Engineer: The target is bacterial bacterioferritin: MLNINEKQVCEILDKIIAHELAGVSRYTHYALTVYGLERLSLVGYFKTHATESLDHALKAGELMTGLNGHPTIKVADIKETNKHDLASIIAESIEHETKAAEMYHQLLEAVKDKSVYLEDYARTMIGSEEQHVLEMRKIAKKA

The starting minibinder is: QTLEDIVDKAKKNIKKPENEDEAEAFLKDTLKQLEDYAEKNKNDPDFMAKFGVSAGDPDPGMNLLFTVAAYIVMVMLELLALWQKAQAER

Predicted starting complex, target first:
């Protein structure tokens, strides 16, 4: 790897971990609180997102330890809105995933042209988060 | 039986439930059929291709999981809307 700023990259990864851990809590909460017959279609969907958020936090943490960083135990703040309707929940999810994509873009800018592995990781995660946003927008139109 | 057959059959029959309890049972059964089909076919290249996933992708299993889950959510929401419309017309 060429000349990466390991301290800068670890700071970005630490924020990503905190945001992804907040995603675990967010999507677990939605899976437990969504109301009505819409619950039937959404519980599995939100459980899958909670599981993926944990997996993403673990991947970011593994990279961080490989860069001699110390992964956070912090969880990013989640604003409790007490809105349980599908339109509100999906809008909140889109905002969360959009912020995640922005953090992976910051990682990409820190590592591109310096580390093929870290660049590929960042691009893959951006693609994943943007795909989720596009899919959630389709769901939002059905709400 | 294909995924489209499950969806088409569900759309034909979604007007039959007369109350929320019957609609819930119908929707649960439909959801189970969709999930069982997706699980059975998750390694079929033709099924993967229908959802825009290639076996050569970095994580084709994960990509397929989310894309199929989103499709299933949209089908189930459409069925619920069709049932609600039918109830309003009674």
């Amino acid at each position: 790897m060429l000349n990466i700023n390991e301290k800068q990259v670890c700071e970005i990864l630490d924020k990503i971990i905190a945001h992804e851990l907040a995603g675990v809590s967010r999507y677990t909460h939605y899976a437990l609180t969504v109301y009505g017959l819409e619950r039937l279609s959404l519980v599995g969907y939100f459980k899958t997102h909670a599981t993926e958020s944990l997996d993403h936090a673990l991947k970011a943490g593994e990279l961080m330890t490989g860069l001699n960083g110390h992964p956070t135990i912090k969880v990013a703040d989640i604003k409790e809105t007490n809105k349980h309707d599908l339109a509100s929940i999906i809008a909140e999810s889109i905002e969360h995933e959009t912020k995640a994509a922005e953090m992976y873009h910051q990682l990409l800018e820190a590592v591109k042209d310096k580390s093929v592995y870290l660049e590929d990781y960042a691009r893959t995660m951006i693609g994943s988060e943007e795909q989720h946003v596009l899919e959630m927008r389709k769901i939002a139109k059905k709400a | 039986q294909t995924l489209e057959d499950i969806v088409d059959k569900a759309k034909k029959n979604i007007k039959k439930p007369e109350n929320e309890d019957e609609a819930e049972a119908f929707l649960k059964d439909t959801l189970k059929q969709l999930e069982d089909y997706a699980e059975k076919n998750k390694n079929d290249p033709d099924f993967m291709a229908k959802f825009g996933v290639s076996a050569g992708d970095p994580d084709p299993g994960m990509n397929l999981l989310f894309t199929v889950a989103a499709y299933i959510v949209m089908v189930m929401l459409e069925l619920l809307a069709l049932w609600q419309k039918a109830q309003a017309e009674r």

Analyst: Every structure and binding effect here is a computed estimate, not a measurement.

Engineer: The first round is L27W. Leu27, on the binder's second helix, rests against the target's Leu40.

Analyst: Computed binding goes down, so the starting design remains the current lead. The variant has no reliable placement on the target. Tryptophan may be too bulky for the space beside Leu40.

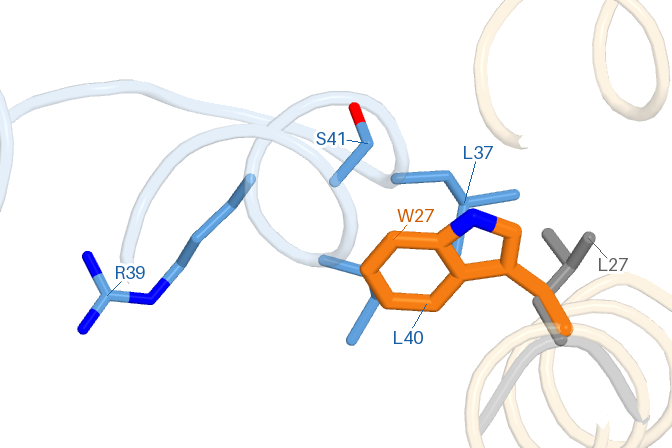
L27W overlaid on the earlier pose near target Leu37 and Leu40, with the old side chain gray, the new one orange and target residues blue. The close-ups each come from a single predicted structure, whose polar contacts are dashed; only those that persist from model to model count as bonds in the text.

Engineer: What about L80I, on the binder's fourth helix? Leu80 touches target Leu37 and Glu38.

Analyst: It is a predicted gain and becomes the current lead. Ile80 keeps both partners, and binder Leu31 now reaches target Ser41. Isoleucine branches closer to the backbone, which may let the helices settle more snugly.

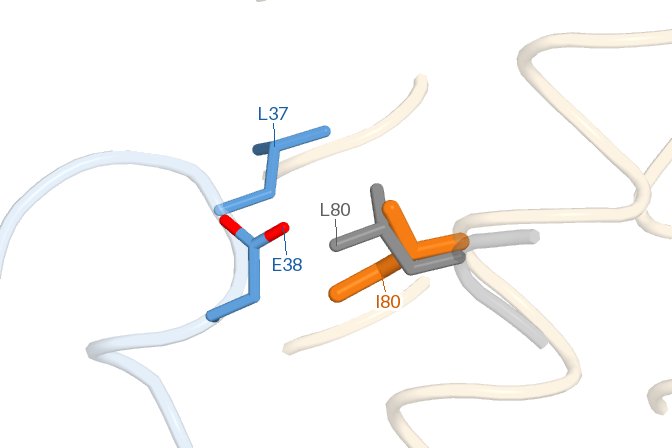
L80I beside target Leu37 and Glu38.

Engineer: With Ile80 carried forward, how does M74Y fare? Met74, on the fourth helix, lies against target Lys138, Ile139 and Lys142.

Analyst: It ranks far lower and is dropped. No dependable complex emerges. A flexible methionine can probably follow Ile139 and the lysines' carbon chains where a rigid ring cannot.

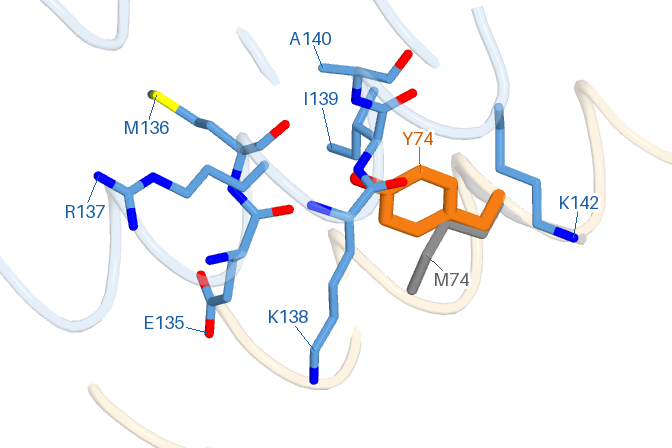
M74Y overlaid on the earlier pose near target Lys138, Ile139 and Lys142.

Engineer: And N19D? Asn19 sits in a binder loop with no consistent target contact.

Analyst: Computed binding is essentially unchanged, and Asn19 stays. Aspartate finds no lasting partner either, so the added charge seems to matter little.

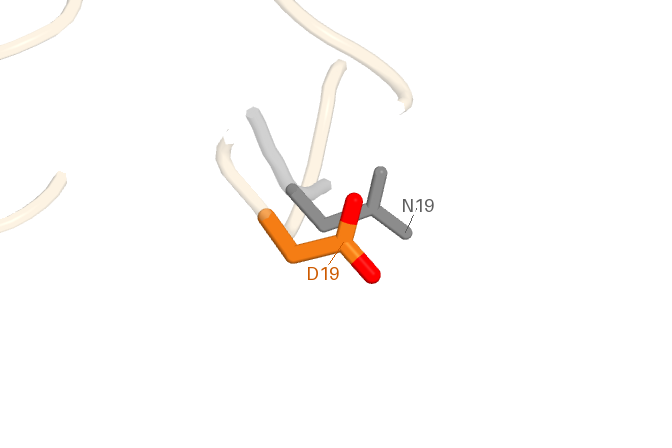
N19D, with no target residue close enough to draw.

Engineer: M74R replaces the binder methionine that meets target Lys138, Ile139 and Lys142. What happens?

Analyst: That brings a large predicted loss, so Met74 stays. The binding position becomes uncertain, plausibly because arginine brings a positive charge toward two lysines and a hydrophobic isoleucine.

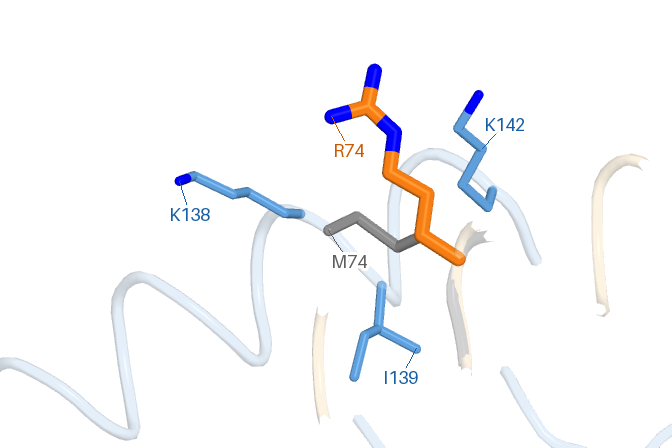
M74R overlaid on the earlier pose near target Lys138, Ile139 and Lys142.

Engineer: Next is I80K, where binder Ile80 contacts target Leu37 and Glu38.

Analyst: It scores far below the current lead, which keeps Ile80. No clear binding arrangement is predicted. Lysine could in principle pair with Glu38, but hydrophobic packing against Leu37 appears to count for more.

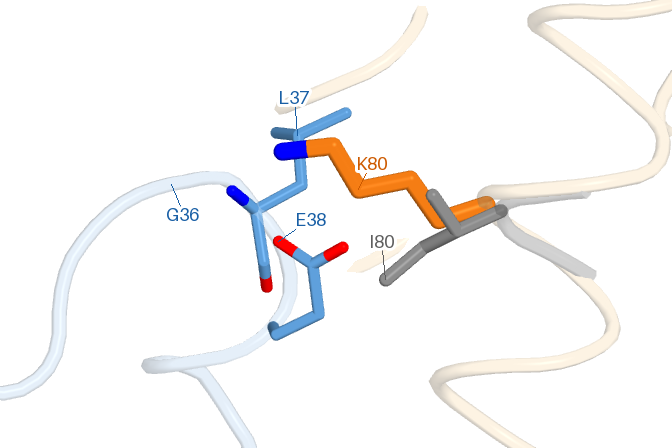
I80K overlaid on the earlier pose near target Leu37 and Glu38.

Engineer: What does L31R do? Leu31, on the second helix, touches target Leu40 and Ser41.

Analyst: It is computed to be unfavorable and is set aside. Arg31 still touches Leu40 and hydrogen bonds to its backbone, but it loses Ser41, while binder Glu24 loses target Leu37. The new bond apparently does not repay the lost packing.

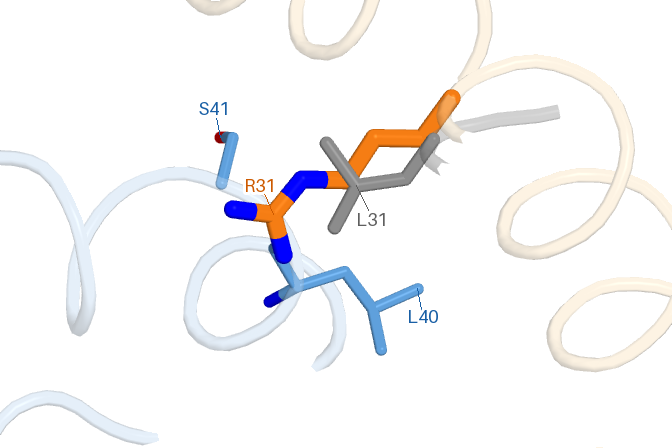
L31R beside target Leu40 and Ser41.

Engineer: How about V73A? Val73, on the fourth helix, sits among target Ser41, Leu42, Tyr45 and Ile139.

Analyst: It ranks lower, so valine stays. Ala73 reaches only Tyr45, probably leaving a hollow. Binder Leu31 loses target Leu40 and Ser41, and binder Asn63 loses its hydrogen bond to target Gln131. Meanwhile binder Met62 meets target Asp55, and binder Asp59 forms a salt bridge with target Lys59 but also nears the like-charged Asp55.

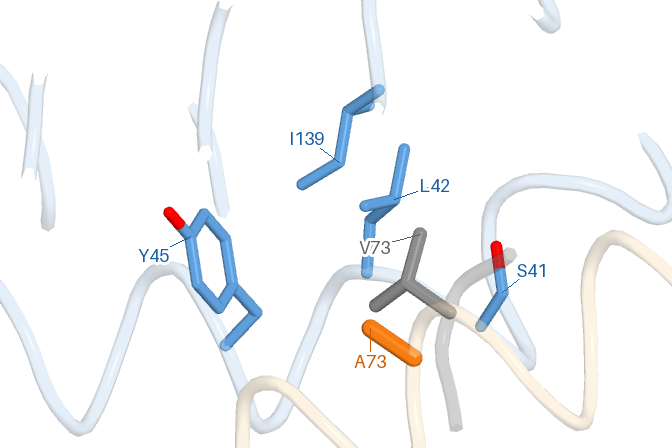
V73A among target Ser41, Leu42, Tyr45 and Ile139.

Engineer: And V73Y, replacing that same valine among those same neighbors?

Analyst: Computed binding goes down sharply, and Val73 stays again. The variant cannot be placed with confidence. Tyrosine likely overfills the space that alanine underfills.

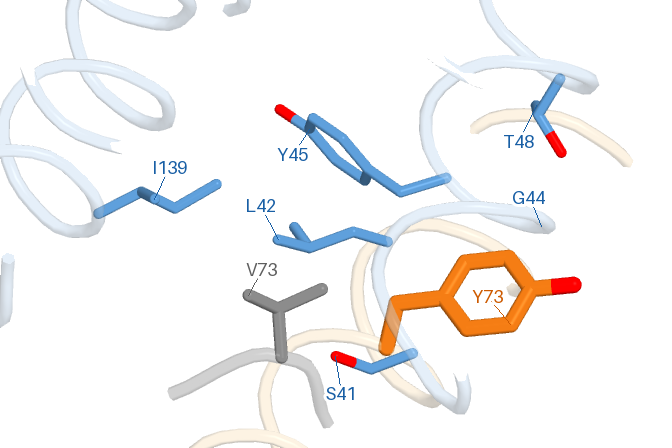
V73Y with target Ser41, Leu42, Tyr45 and Ile139.

Engineer: The next mutation is L77F. Leu77, a helical turn further along, contacts target Glu38, Leu86 and Lys142.

Analyst: The predicted loss is large, so leucine is retained. There is no trustworthy complex to inspect. Both residues are hydrophobic, which points to the ring's size or shape as the problem.

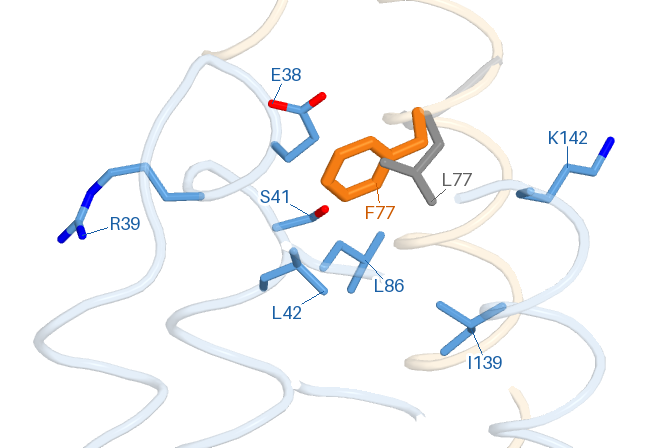
L77F overlaid on the earlier pose near target Glu38, Leu86 and Lys142.

Engineer: What about F66Y? Phe66, early in the fourth helix, lies against target Thr48, His49, Glu52 and His132.

Analyst: It ranks about level with the current lead and is not adopted. Tyr66 keeps Thr48 and Glu52 and hydrogen bonds to the Glu52 backbone, but loses both histidines. Binder Ala70 gains target Tyr45, while binder Asp59 approaches the negative target Asp55. These changes may simply cancel.

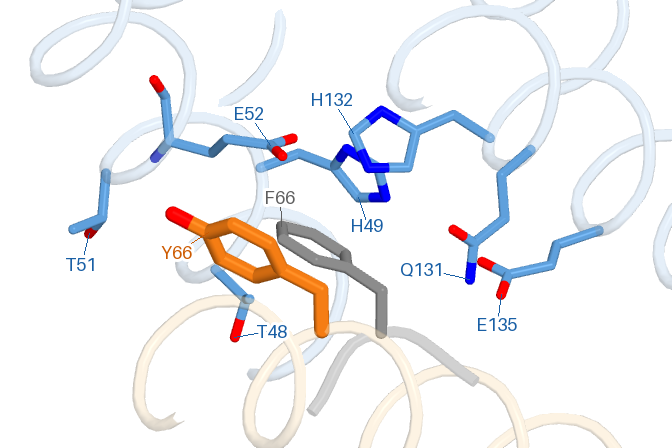
F66Y with target Thr48, His49, Glu52 and His132.

Engineer: How does A70G do? Ala70, on the fourth helix, touches target Glu135.

Analyst: It is computed to be strongly unfavorable and is discarded. The binder has no well-defined placement. Glycine removes the packing methyl group and tends to destabilize helices, and either could contribute.

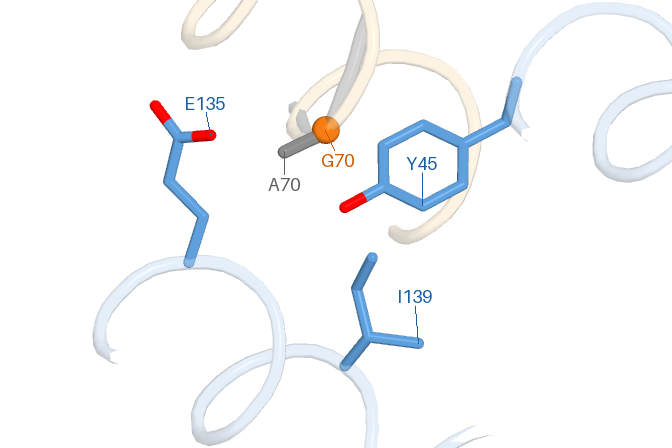
A70G overlaid on the earlier pose near target Tyr45, Glu135 and Ile139.

Engineer: And A70H, at that same contact with target Glu135?

Analyst: It also scores far below the current lead, leaving Ala70 in place. Again the complex is uncertain. The helices probably approach too closely here to admit a ring.

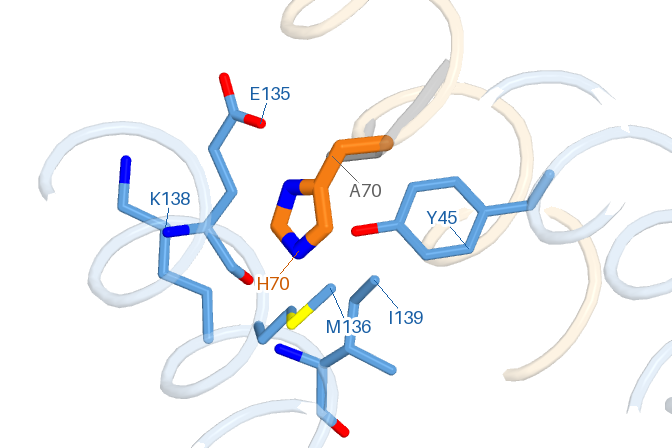
A70H overlaid on the earlier pose near target Tyr45, Glu135 and Ile139.

Engineer: Next comes E20F. Glu20, at the start of the binder's second helix, touches target Leu37.

Analyst: Computed binding falls steeply, so Glu20 stays. No convincing arrangement is predicted. Phenylalanine would seem a natural partner for leucine, so that contact does not explain the result.

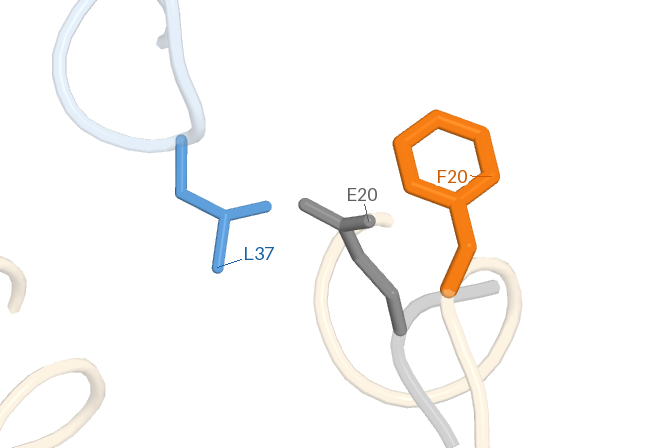
E20F overlaid on the earlier pose near target Leu37.

Engineer: What if the glutamate beside target Leu37 becomes valine, in E20V?

Analyst: That ranks far lower too and is not kept. Its placement is unresolved. Valine is small, so bulk alone is unlikely to be the cause.

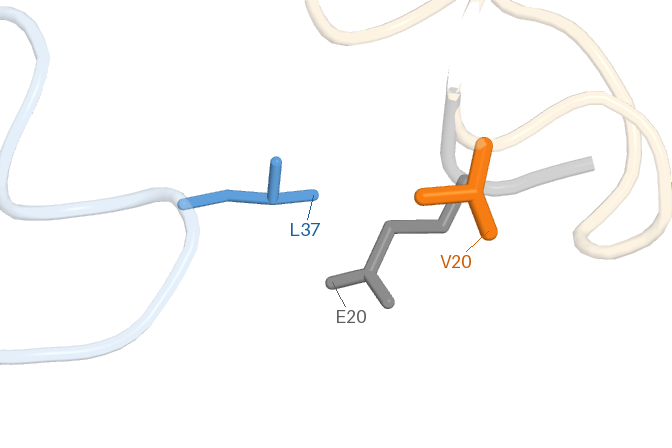
E20V overlaid on the earlier pose near target Leu37.

Engineer: And E20M, at the same contact with target Leu37?

Analyst: It is another large predicted loss, and glutamate remains. Even this flexible chain gives no reliable complex. All three replacements remove a negative charge, which may stabilize the start of the helix or suit an exposed position, though the contacts cannot settle that.

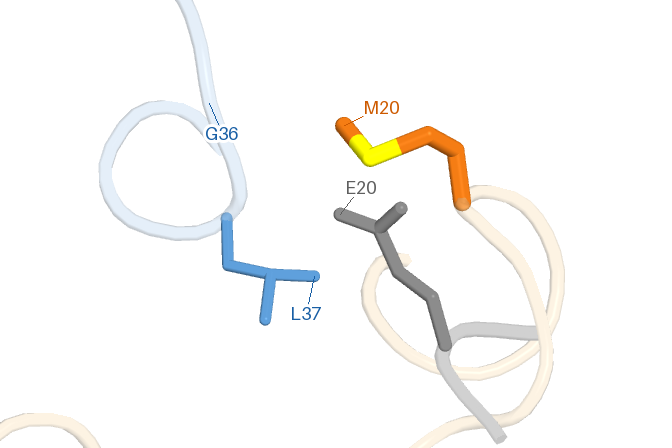
E20M overlaid on the earlier pose near target Gly36 and Leu37.

Engineer: How does A69Q fare? Ala69, on the fourth helix, rests against target Tyr45.

Analyst: Computed binding goes up sharply, making this the current lead. Gln69 keeps Tyr45 and extends to target Thr48, both packing against it and forming a hydrogen bond. The longer side chain likely fills unused space while finding a partner for its polar tip.

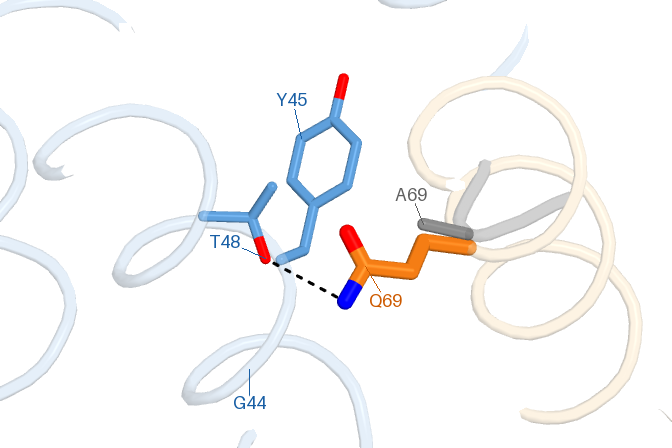
A69Q beside target Gly44, Tyr45 and Thr48.

Engineer: With Gln69 and Ile80 in place, what about F66M? Binder Phe66 still contacts target Thr48, His49, Glu52 and His132.

Analyst: It scores above the current lead and replaces it. Met66 touches the same residues, so the contacts alone do not explain the gain. A flexible chain may fit this fairly polar patch better than either aromatic ring.

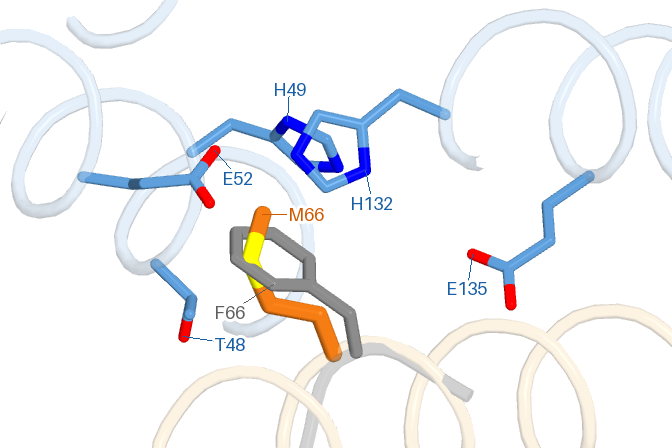
F66M with target Thr48, His49, Glu52 and His132.

Engineer: Which design ranks highest overall?

Analyst: The one carrying L80I, A69Q and F66M. It ranks far above the start, and its interface is predicted with confidence: QTLEDIVDKAKKNIKKPENEDEAEAFLKDTLKQLEDYAEKNKNDPDFMAKFGVSAGDPDPGMNLLMTVQAYIVMVMLELIALWQKAQAER

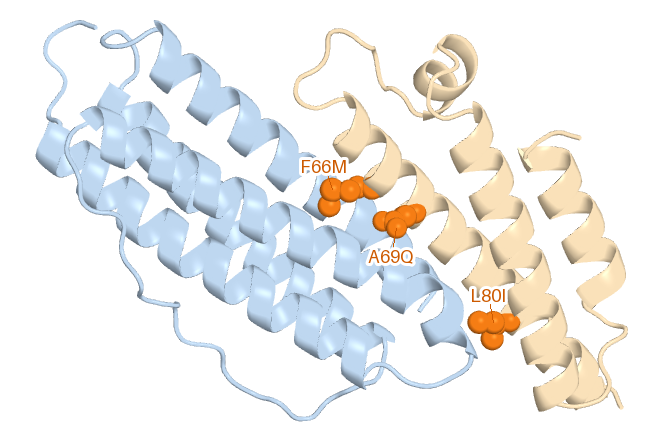
The whole final complex, with the target pale blue, the binder pale orange and side chains that differ from the start as orange spheres.

Engineer: So what does this target want from a binder?

Analyst: The predictions favor a closely fitted, mostly hydrophobic face on the binder's fourth helix. That means a small Ala70 against target Glu135, a medium-sized Val73 by target Tyr45 and Ile139, and a flexible, uncharged Met74 along target Lys138 and Lys142. Branched aliphatic residues continue the face, with Leu77 by target Leu86 and Ile80 by target Leu37.

Earlier in that helix, they favor methionine at 66 and glutamine at 69, which in the final model hydrogen bonds to target Thr48 and the Gly44 backbone. Binder Asn63 and Thr67 also hydrogen bond to target Gln131, though neither is varied here. On the second helix, the preference is for Leu27 and Leu31 against target Leu40, with glutamate kept at 20.

The predictions argue against rings at binder positions 27, 70, 73, 74 and 77, positive charges at 31, 74 and 80, smaller residues at 70 and 73, and hydrophobic replacements at 20. A new hydrogen bond appears to help when the existing packing is preserved along with it.